Side-chain replacements in a nanobody against a NIPSNAP domain-containing protein

The target, a NIPSNAP domain-containing protein from Hymenobacter: MLAYSTFQTLSAAEQQAYVKTWGIFMVTRPVGSFIVDLYFLEAGYYCEVWRQLPSTSVAFLRPFTEQAGLYPYLALINLPQDMLA

The starting nanobody, numbered sequentially along its chain: QVQLVESGGGPVEAGGSLRLSCAASGRTSGILLMAWFRQAPGKEREFLSVLLFRLNSISIADSVKGRFTMSRDPAKITVYLQMNGLKPEDTAVYYCAARSRSQRRPLPGGSIFGDWGQGTQVTVSS

Here is the predicted structure of the unmutated complex.
């Protein structure tokens, strides 16, 4: 697993390939005209993949290490319907 | 796959302290994140803290920063919420949640956390 500092030195294409291969998908959130997929990398960091709608082409990646970066995804939490089943 | 059991809730006087525990069992080796939430009657569920389990990387919500701290037991898959300076406004059911590596994919806009405890009641009297 690449360390965060090494991952940051990769080109966008290399980062996309690495995340596709080694990333653990966490959740998807819509943001305006984008769809954002959040991945976890087991070396201890995250990477968002931002895709522009309607084409779904990757616009950019946004890596981060701090758990505070999860706050936009935590604001989406309501009582999950599957807890009631 | 993962069962979460909260404990340590109960009545407490304003200004007091409680320590909540959440014990995980089942397929615990795949746990990536553990978190604390609370829900007061008639209110939406509120995020309190999240821990990246294997690296002890923690974030605490601003609303409770300085009063609440999160920690874990290195010997067991157990997390704690230390709550100090408790106020009547802290009265709620407190929930533990976990995100596992192999859990079902949430729907777009859904929760990161797929496993939840049944909660423990904290009641703070004035």
């Amino acid at each position: 697993m690449l360390a965060y500092s090494t991952f940051q030195t990769l080109s966008a294409a290399e980062q996309q390939a690495y995340v596709k291969t080694w990333g653990i998908f966490m959740v998807t959130r819509p943001v305006g005209s984008f769809i954002v997929d959040l991945y976890f990398l087991e070396a201890g960091y995250y990477c968002e993949v931002w895709r522009q709608l309607p084409s779904t082409s990757v616009a950019f990646l946004r890596p981060f290490t701090e758990q505070a970066g999860l706050y936009p995804y935590l604001a989406l939490i309501n009582l999950p319907q599957d807890m009631l089943a | 796959q993962v069962q979460l059991v909260e404990s340590g809730g109960g009545p407490v006087e304003a200004g007091g302290s409680l320590r909540l525990s959440c014990a995980a069992s089942g397929r615990t080796s795949g746990i990536l994140l553990m978190a604390w939430f609370r829900q007061a009657p008639g209110k939406e569920r509120e995020f309190l803290s999240v821990l990246l389990f294997r690296l002890n990387s923690i974030s605490i919500a601003d609303s409770v920063k300085g009063r609440f701290t999160m920690s874990r037991d290195p010997a067991k898959i157990t997390v704690y919420l230390q709550m100090n300076g408790l106020k009547p406004e802290d009265t709620a059911v407190y929930y533990c949640a976990a995100r596992s590596r192999s859990q079902r994919r949430p729907l777009p806009g859904g929760s990161i956390f797929g496993d939840w405890g049944q909660g423990t009641q904290v009641t703070v009297s004035s």

The target site combines strand residues, including Ile24 to Val27 and Phe40, a loop carrying Glu42, and a largely hydrophobic helical stretch from Gln67 to Asn78. The nanobody covers it with its three CDR loops and part of its framework. All structures and binding changes here are predictions, not measurements. Replacements are always in the nanobody, and each design is compared with its parent, the best design so far.

Variant Leu33→Phe + Gly109→Gln + Phe113→Tyr is predicted to be a compromised binder. Phe33, in CDR1, settles against target Met26, and the Tyr113 hydroxyl in CDR3 bonds to the backbone of target Leu74. However, the nanobody shifts, losing the backbone hydrogen bond from Gly109 to target Thr28 and the contact of Phe113 with target Ile77. The losses appear to outweigh the gains.

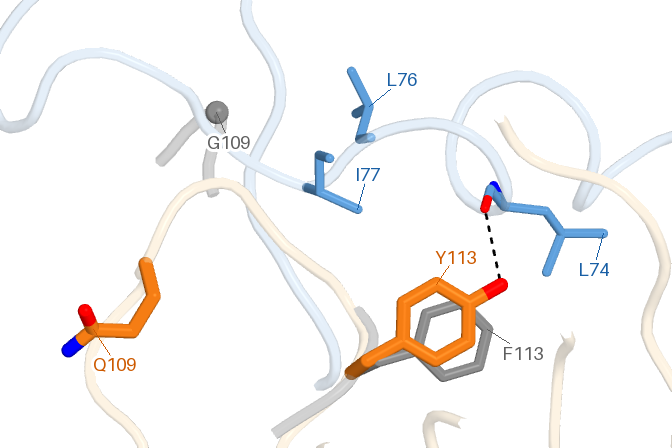
Gly109→Gln and Phe113→Tyr near target Leu74, Leu76 and Ile77, the parent laid onto the new pose, with old side chains gray, new ones orange and target residues blue. Each close-up shows one of several predicted models, with close polar atoms joined by dashes; the text goes by what most predictions agree on, which may be fewer bonds.

With Leu55→Ile + Arg104→Glu + Arg105→Phe, predicted binding comes out far weaker than for the parent. No reliable complex emerges. In the parent, Leu55 of CDR2 rests on target Gly44 and Arg105 on target Phe25, while Arg104 has no lasting partner. Removing two positive charges and adding a negative one may suit this site poorly.

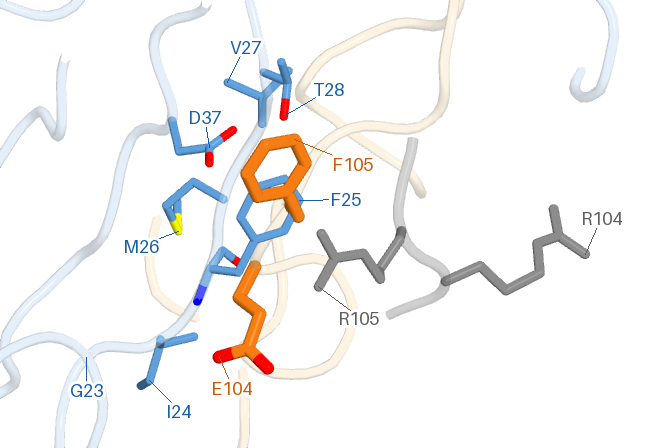
Arg105→Phe and Arg104→Glu, laid onto the parent's pose near target Phe25, Val27 and Asp37.

Leu55→Phe + Gly109→Asn + Gly110→Leu is expected to weaken the complex greatly. The variant cannot be placed with confidence. A ring replaces the leucine against target Gly44, and CDR3 loses two glycines, one of them bonded to target Thr28. Glycine allows backbone turns that other residues resist, which may matter here.

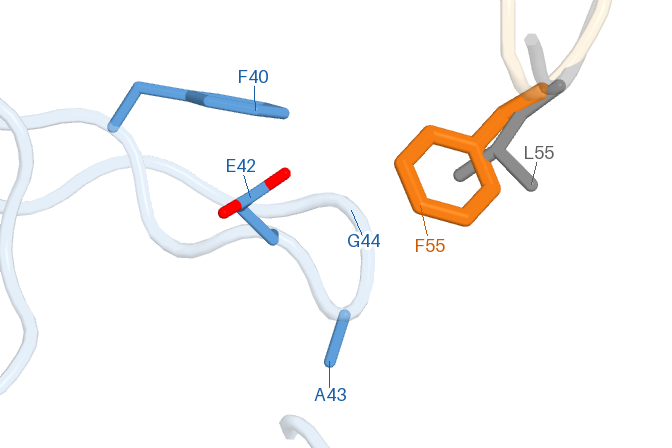
Leu55→Phe, laid onto the parent's pose near target Phe40, Ala43 and Gly44.

Variant Leu52→Ile + Ser57→Glu is modelled as a severely compromised binder. Its position on the target is uncertain. Both original CDR2 residues meet target Gln67: Leu52 lies between it and target Phe40, and Ser57 hydrogen-bonds to it. Earlier branching at 52 or a long, charged side chain at 57 could spoil that fit.

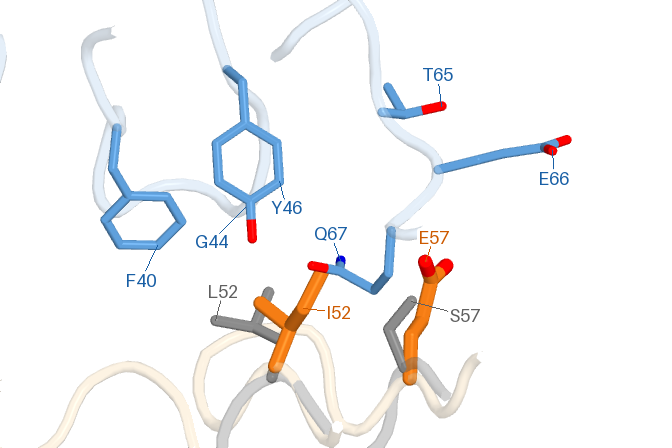
Leu52→Ile and Ser57→Glu, laid onto the parent's pose near target Phe40, Glu66 and Gln67.

With Arg101→Lys + Arg104→Met + Gly110→Ser, computed binding is weaker than for the parent. In CDR3, Lys101 keeps the arginine's contact with target Ile24 and its salt bridge to target Glu42, while Met104 and Ser110 add little. New salt bridges form elsewhere, but framework Phe47 and Trp116 lose their contacts with target Tyr71 and Ile77, respectively. That lost packing may be the cost.

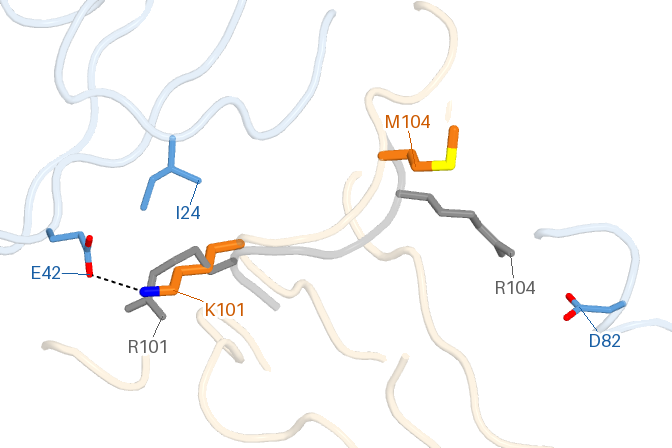
Arg101→Lys and Arg104→Met with target Ile24, Glu42 and Asp82.

Leu32→Met + Leu52→Pro + Pro106→Ser is expected to weaken the complex. Met32, in CDR1, trades target Phe40 for Ile24, and Pro52 keeps target Phe40 but no longer reaches Gln67. Ser106 gives up the proline's contact with target Val27, and the bond from Gly109 to target Thr28 disappears. Looser packing around target Phe40 is one plausible cause.

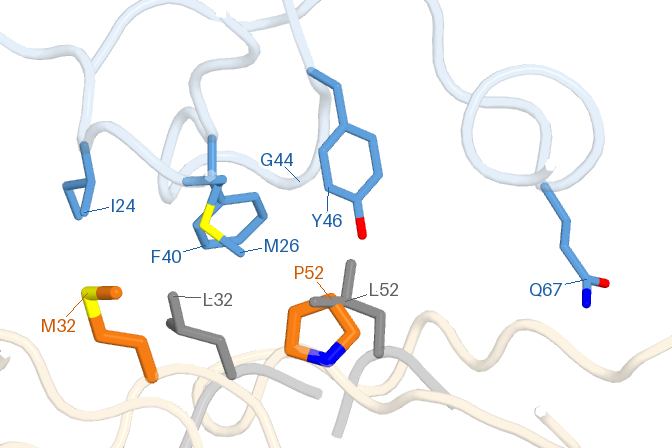
Leu32→Met and Leu52→Pro with target Ile24, Phe40 and Gln67.

Variant Arg105→Tyr + Gly109→Trp behaves in the prediction as a much poorer binder. No dependable arrangement is found. Two bulky rings enter CDR3 where arginine lay along target Phe25 and glycine sat close to the backbone of target Thr28. Crowding or the lost charge could be responsible.

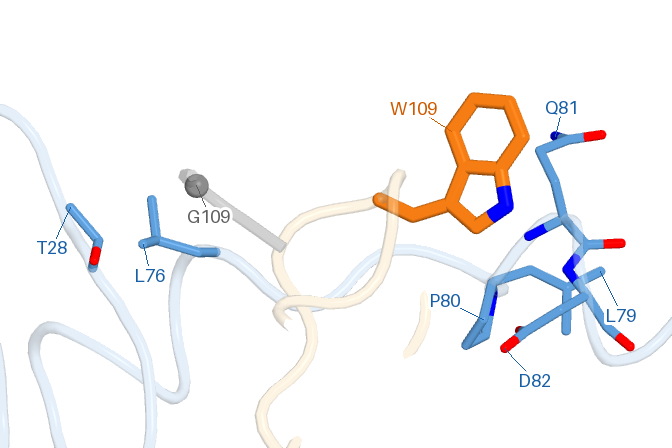
Gly109→Trp, laid onto the parent's pose near target Thr28, Leu76 and Leu79.

With Arg105→Lys + Gly110→Ala + Ser111→Lys, predicted binding falls far below the parent's. The binding geometry is unresolved. Lysine preserves the charge at 105 but lacks the flat guanidinium group that can lie against a ring such as target Phe25. At 111, a long, charged side chain replaces a small one beside hydrophobic target Ile77, probably an awkward match.

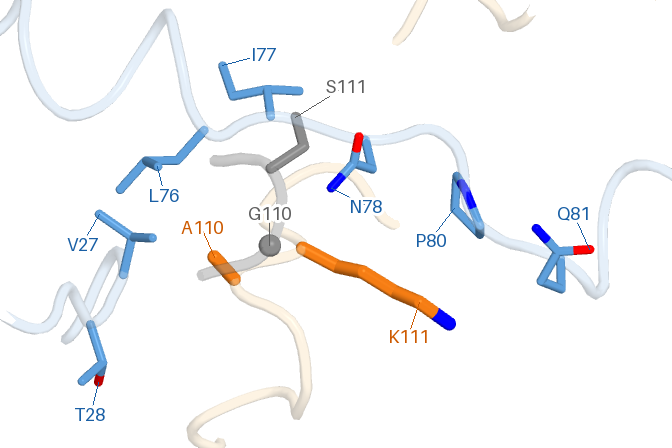
Ser111→Lys and Gly110→Ala with target Val27, Leu76 and Ile77.

Pro106→Arg + Ser111→Gly + Ile112→Leu is expected to strengthen the complex. Leu112 keeps the isoleucine's contact with target Val27 and exchanges target Tyr73 for Met26. Arg106 has no steady partner, Gly111 only grazes the target, and the bond from Gly109 to target Thr28 is lost. A more flexible CDR3 may seat the leucine better, though the three effects cannot be separated. This design becomes the parent.

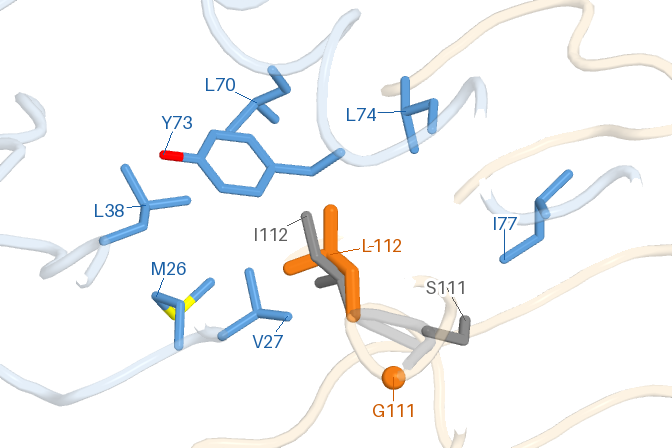
Ile112→Leu and Ser111→Gly with target Met26, Val27, Tyr73 and Ile77.

Variant Arg106→Pro + Leu107→Ile + Gly111→Ser is predicted to be a severely compromised binder. It restores two starting residues while keeping Leu112. Pro106 now touches target Phe25, but Ile107 loses the leucine's contact with target Leu84. The nanobody shifts, drawing Leu33 off target Leu70. Leu112 alone evidently does not secure the gain, and the surrounding loop seems to matter.

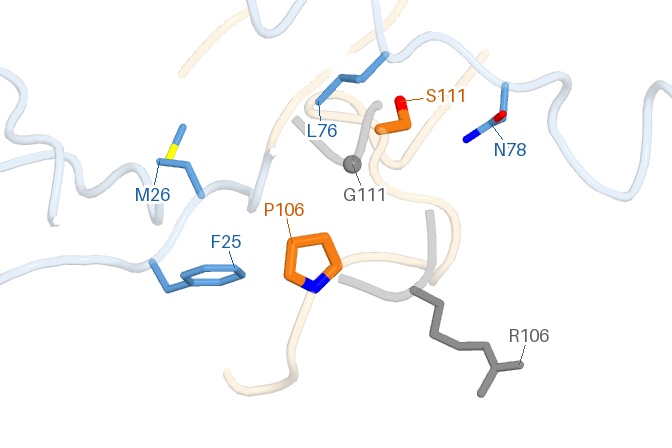
Arg106→Pro and Gly111→Ser near target Phe25, Met26 and Leu76, with the parent laid onto the new pose.

With Leu32→Phe + Arg101→Asn + Pro108→Asn, modelled binding comes out far weaker than for the parent. Phe32 retains the parent's contacts with target Met26 and Phe40 and adds Ile24. Short, neutral Asn101 scarcely reaches target Ile24 and cannot form the salt bridge to Glu42, the likeliest cost. Pro108 had little contact but may have helped shape the loop.

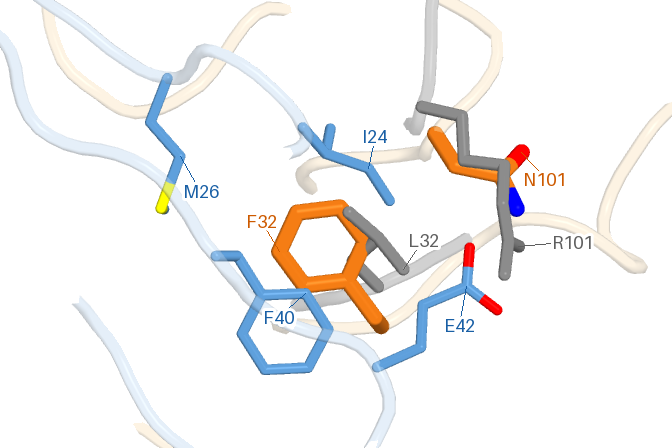
Leu32→Phe and Arg101→Asn with target Ile24, Met26, Phe40 and Glu42.

Leu33→Ser + Leu52→Val is expected to weaken the complex greatly. The modelled placement is unreliable. In the parent, Leu33 lies against target Leu70, and Leu52 against target Phe40 and Gln67. Shortening both probably leaves hydrophobic surface uncovered.

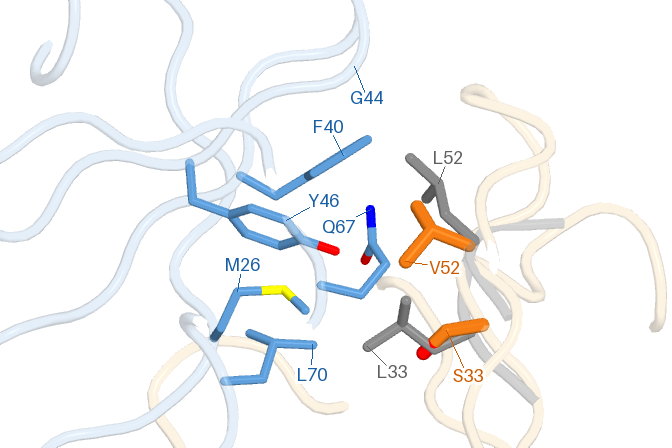
Leu52→Val and Leu33→Ser, laid onto the parent's pose near target Phe40, Gln67 and Leu70.

Variant Ser59→Tyr + Arg99→Met + Gly110→Leu is computed to be a much poorer binder. It finds no convincing position. Ser59, in CDR2, fits against target Gln67 and hydrogen-bonds to target Tyr71, where a ring may be too large. Arg99, in CDR3, donates hydrogen bonds to the backbone of target Phe25 and Met26, which a methionine side chain cannot do. Leu110 also adds bulk near the target helix.

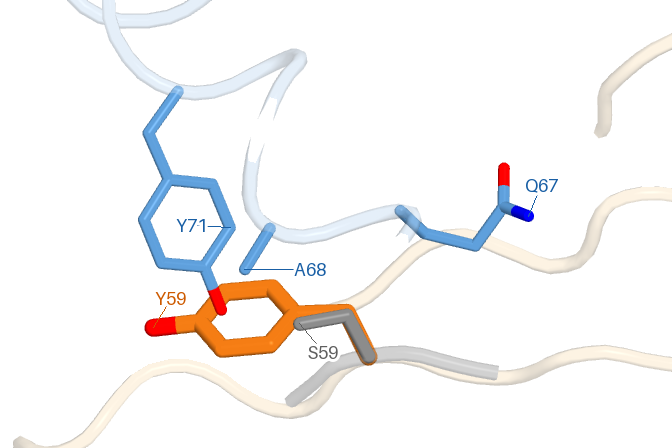
Ser59→Tyr, laid onto the parent's pose near target Gln67, Ala68 and Tyr71.

With Leu33→Phe + Leu112→Asp, predicted binding is far weaker than for the parent. No trustworthy complex is obtained. Aspartate brings a charge to where leucine lay against target Met26 and Val27, and burying an unpaired carboxylate is usually costly. The larger Phe33, replacing the contact with target Leu70, may contribute too.

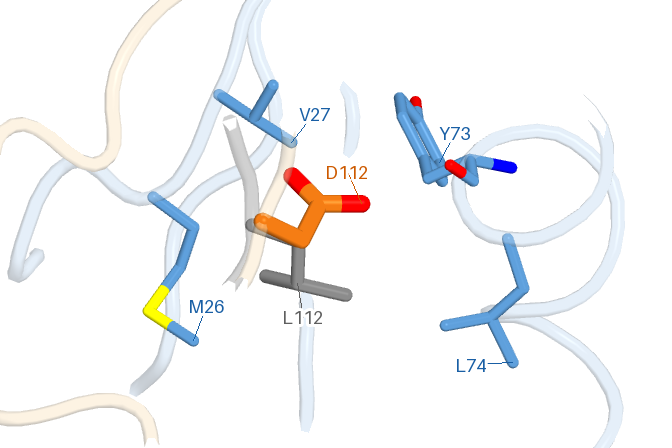
Leu112→Asp, laid onto the parent's pose near target Met26, Val27 and Leu74.

Leu33→Met + Val50→Tyr + Leu107→Asp is expected to weaken the complex. Tyr50, in CDR2, lies against target Gln67, Leu70 and Leu74, far more contact than valine made. But the nanobody shifts, Met33 moves from target Leu70 to Met26, Asp107 loses target Leu84, and the backbone bond from framework Ile60 to target Tyr71 breaks. The ring may gain its contacts by displacing its neighbors.

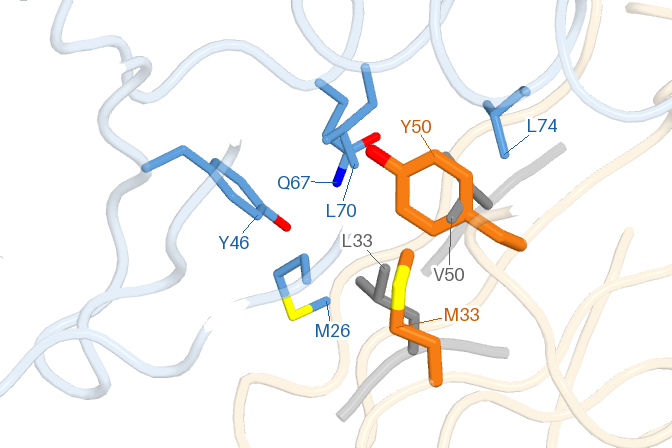
Val50→Tyr and Leu33→Met with target Met26, Gln67, Leu70 and Leu74.

Variant Leu32→Phe + Arg54→Lys is predicted to be an improved binder. Phe32 covers target Met26 and Phe40 as leucine did, with a broader, aromatic surface. In CDR2, Lys54 gives up the arginine's salt bridge to target Glu42 and rests on target Ala43, while Arg101 fits more closely against that glutamate. Either replacement could supply the gain, and the result suggests that Phe32 was not the main burden when combined with Asn101 and Asn108. This design becomes the parent.

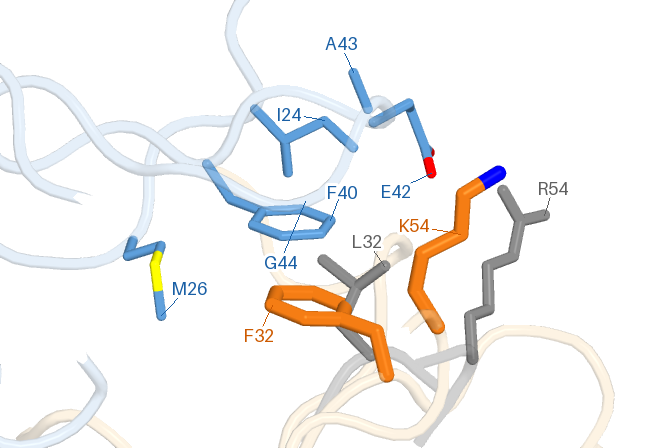
Leu32→Phe and Arg54→Lys with target Met26, Phe40, Glu42 and Ala43.

With Lys54→Tyr + Ile58→Val, computed binding comes out far weaker than for the parent. Tyr54 loses the contact with target Ala43, and Arg105 leaves target Phe25. Val58 only brushes target Gln67, as isoleucine did. These modest changes do not fully explain the drop, though losing a positive charge near target Glu42 may contribute.

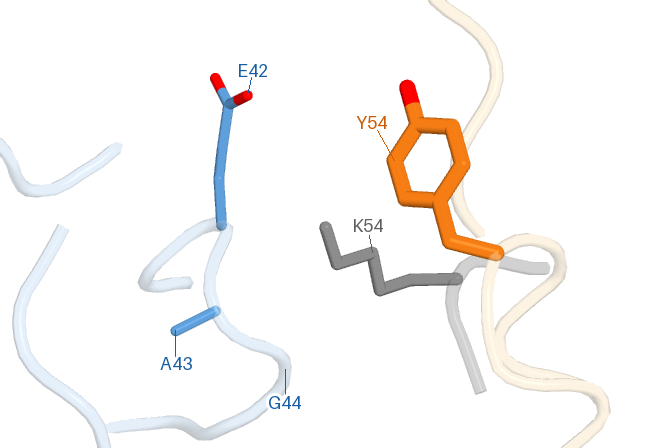
Lys54→Tyr with target Glu42, Ala43 and Gly44.

Phe32→Trp + Val50→Ile is expected to weaken the complex greatly. Where the variant would sit is unclear. Both replacements add bulk, one against target Met26 and Phe40, the other near target Gln67 and Leu70. Tryptophan may exceed the room that phenylalanine fills.

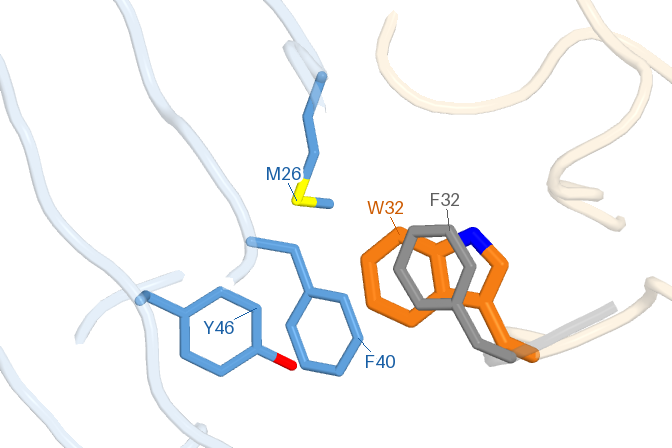
Phe32→Trp with target Met26, Phe40 and Tyr46.

Variant Phe32→Arg + Ser59→Thr + Arg105→Tyr is modelled as a severely compromised binder. No credible complex forms. Arg32 brings a charge to hydrophobic target Met26 and Phe40, Thr59 adds a methyl group beside target Tyr71, and Tyr105 removes the arginine against target Phe25. Any of these could be damaging.

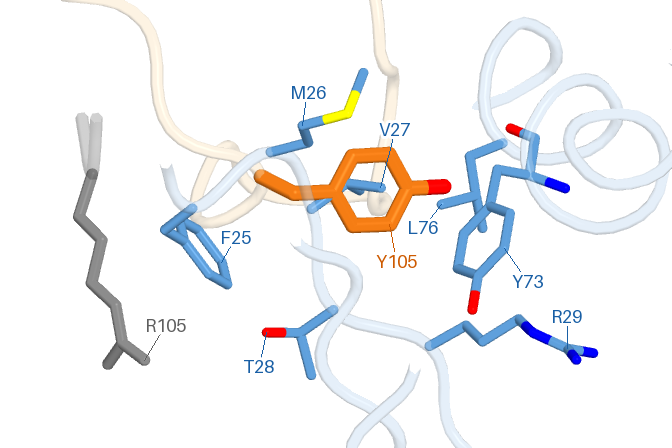
Arg105→Tyr, laid onto the parent's pose near target Phe25, Val27 and Thr28.

The best design overall carries Leu32→Phe + Arg54→Lys + Pro106→Arg + Ser111→Gly + Ile112→Leu. It is predicted to bind far better than the starting nanobody, with a confidently modelled interface.

Its sequence: QVQLVESGGGPVEAGGSLRLSCAASGRTSGIFLMAWFRQAPGKEREFLSVLLFKLNSISIADSVKGRFTMSRDPAKITVYLQMNGLKPEDTAVYYCAARSRSQRRRLPGGGLFGDWGQGTQVTVSS

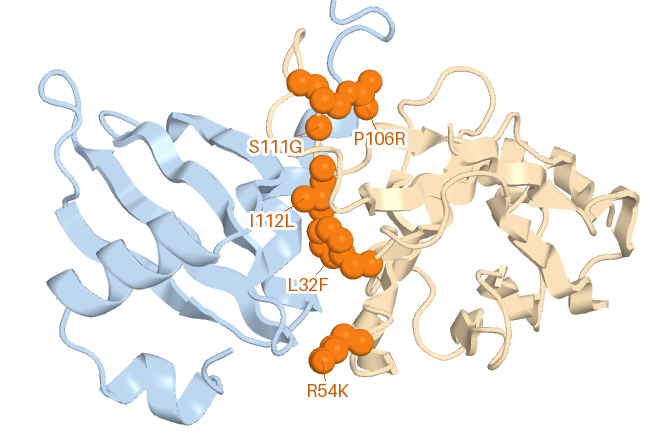
The whole final complex, with the target pale blue, the nanobody pale orange and side chains that differ from the start as orange spheres.

Because replacements came in groups, the preferences at single positions are inferences. The predictions favor well-fitted hydrophobic side chains at the center: Phe32 against target Met26 and Phe40, Leu52 against target Phe40, Gly44 and Gln67, and Leu112 against target Met26 and Leu70. Framework Phe47 covers target Tyr71 and Leu74, while Phe37 and Trp116 cover target Ile77.

Around this core, they favor small hydroxyl side chains, with Ser57 bonded to target Gln67 and Ser59 to target Tyr71, which the Ile60 backbone also engages. Long, positive side chains suit the strand and loop: Arg99 at the backbone of target Phe25 and Met26, Arg101 at target Glu42, Arg105 against target Phe25, and Lys54 at target Ala43. Glycine is favored at 109 to 111.

The predictions disfavor charges at 32 or 112, shorter residues at 52, more bulk at 50 or 59 or in the glycine stretch, and loss of the arginines at 99, 101 and 105. Extra contacts are not enough in themselves, and every design that shifted the nanobody on this target is predicted to bind more weakly.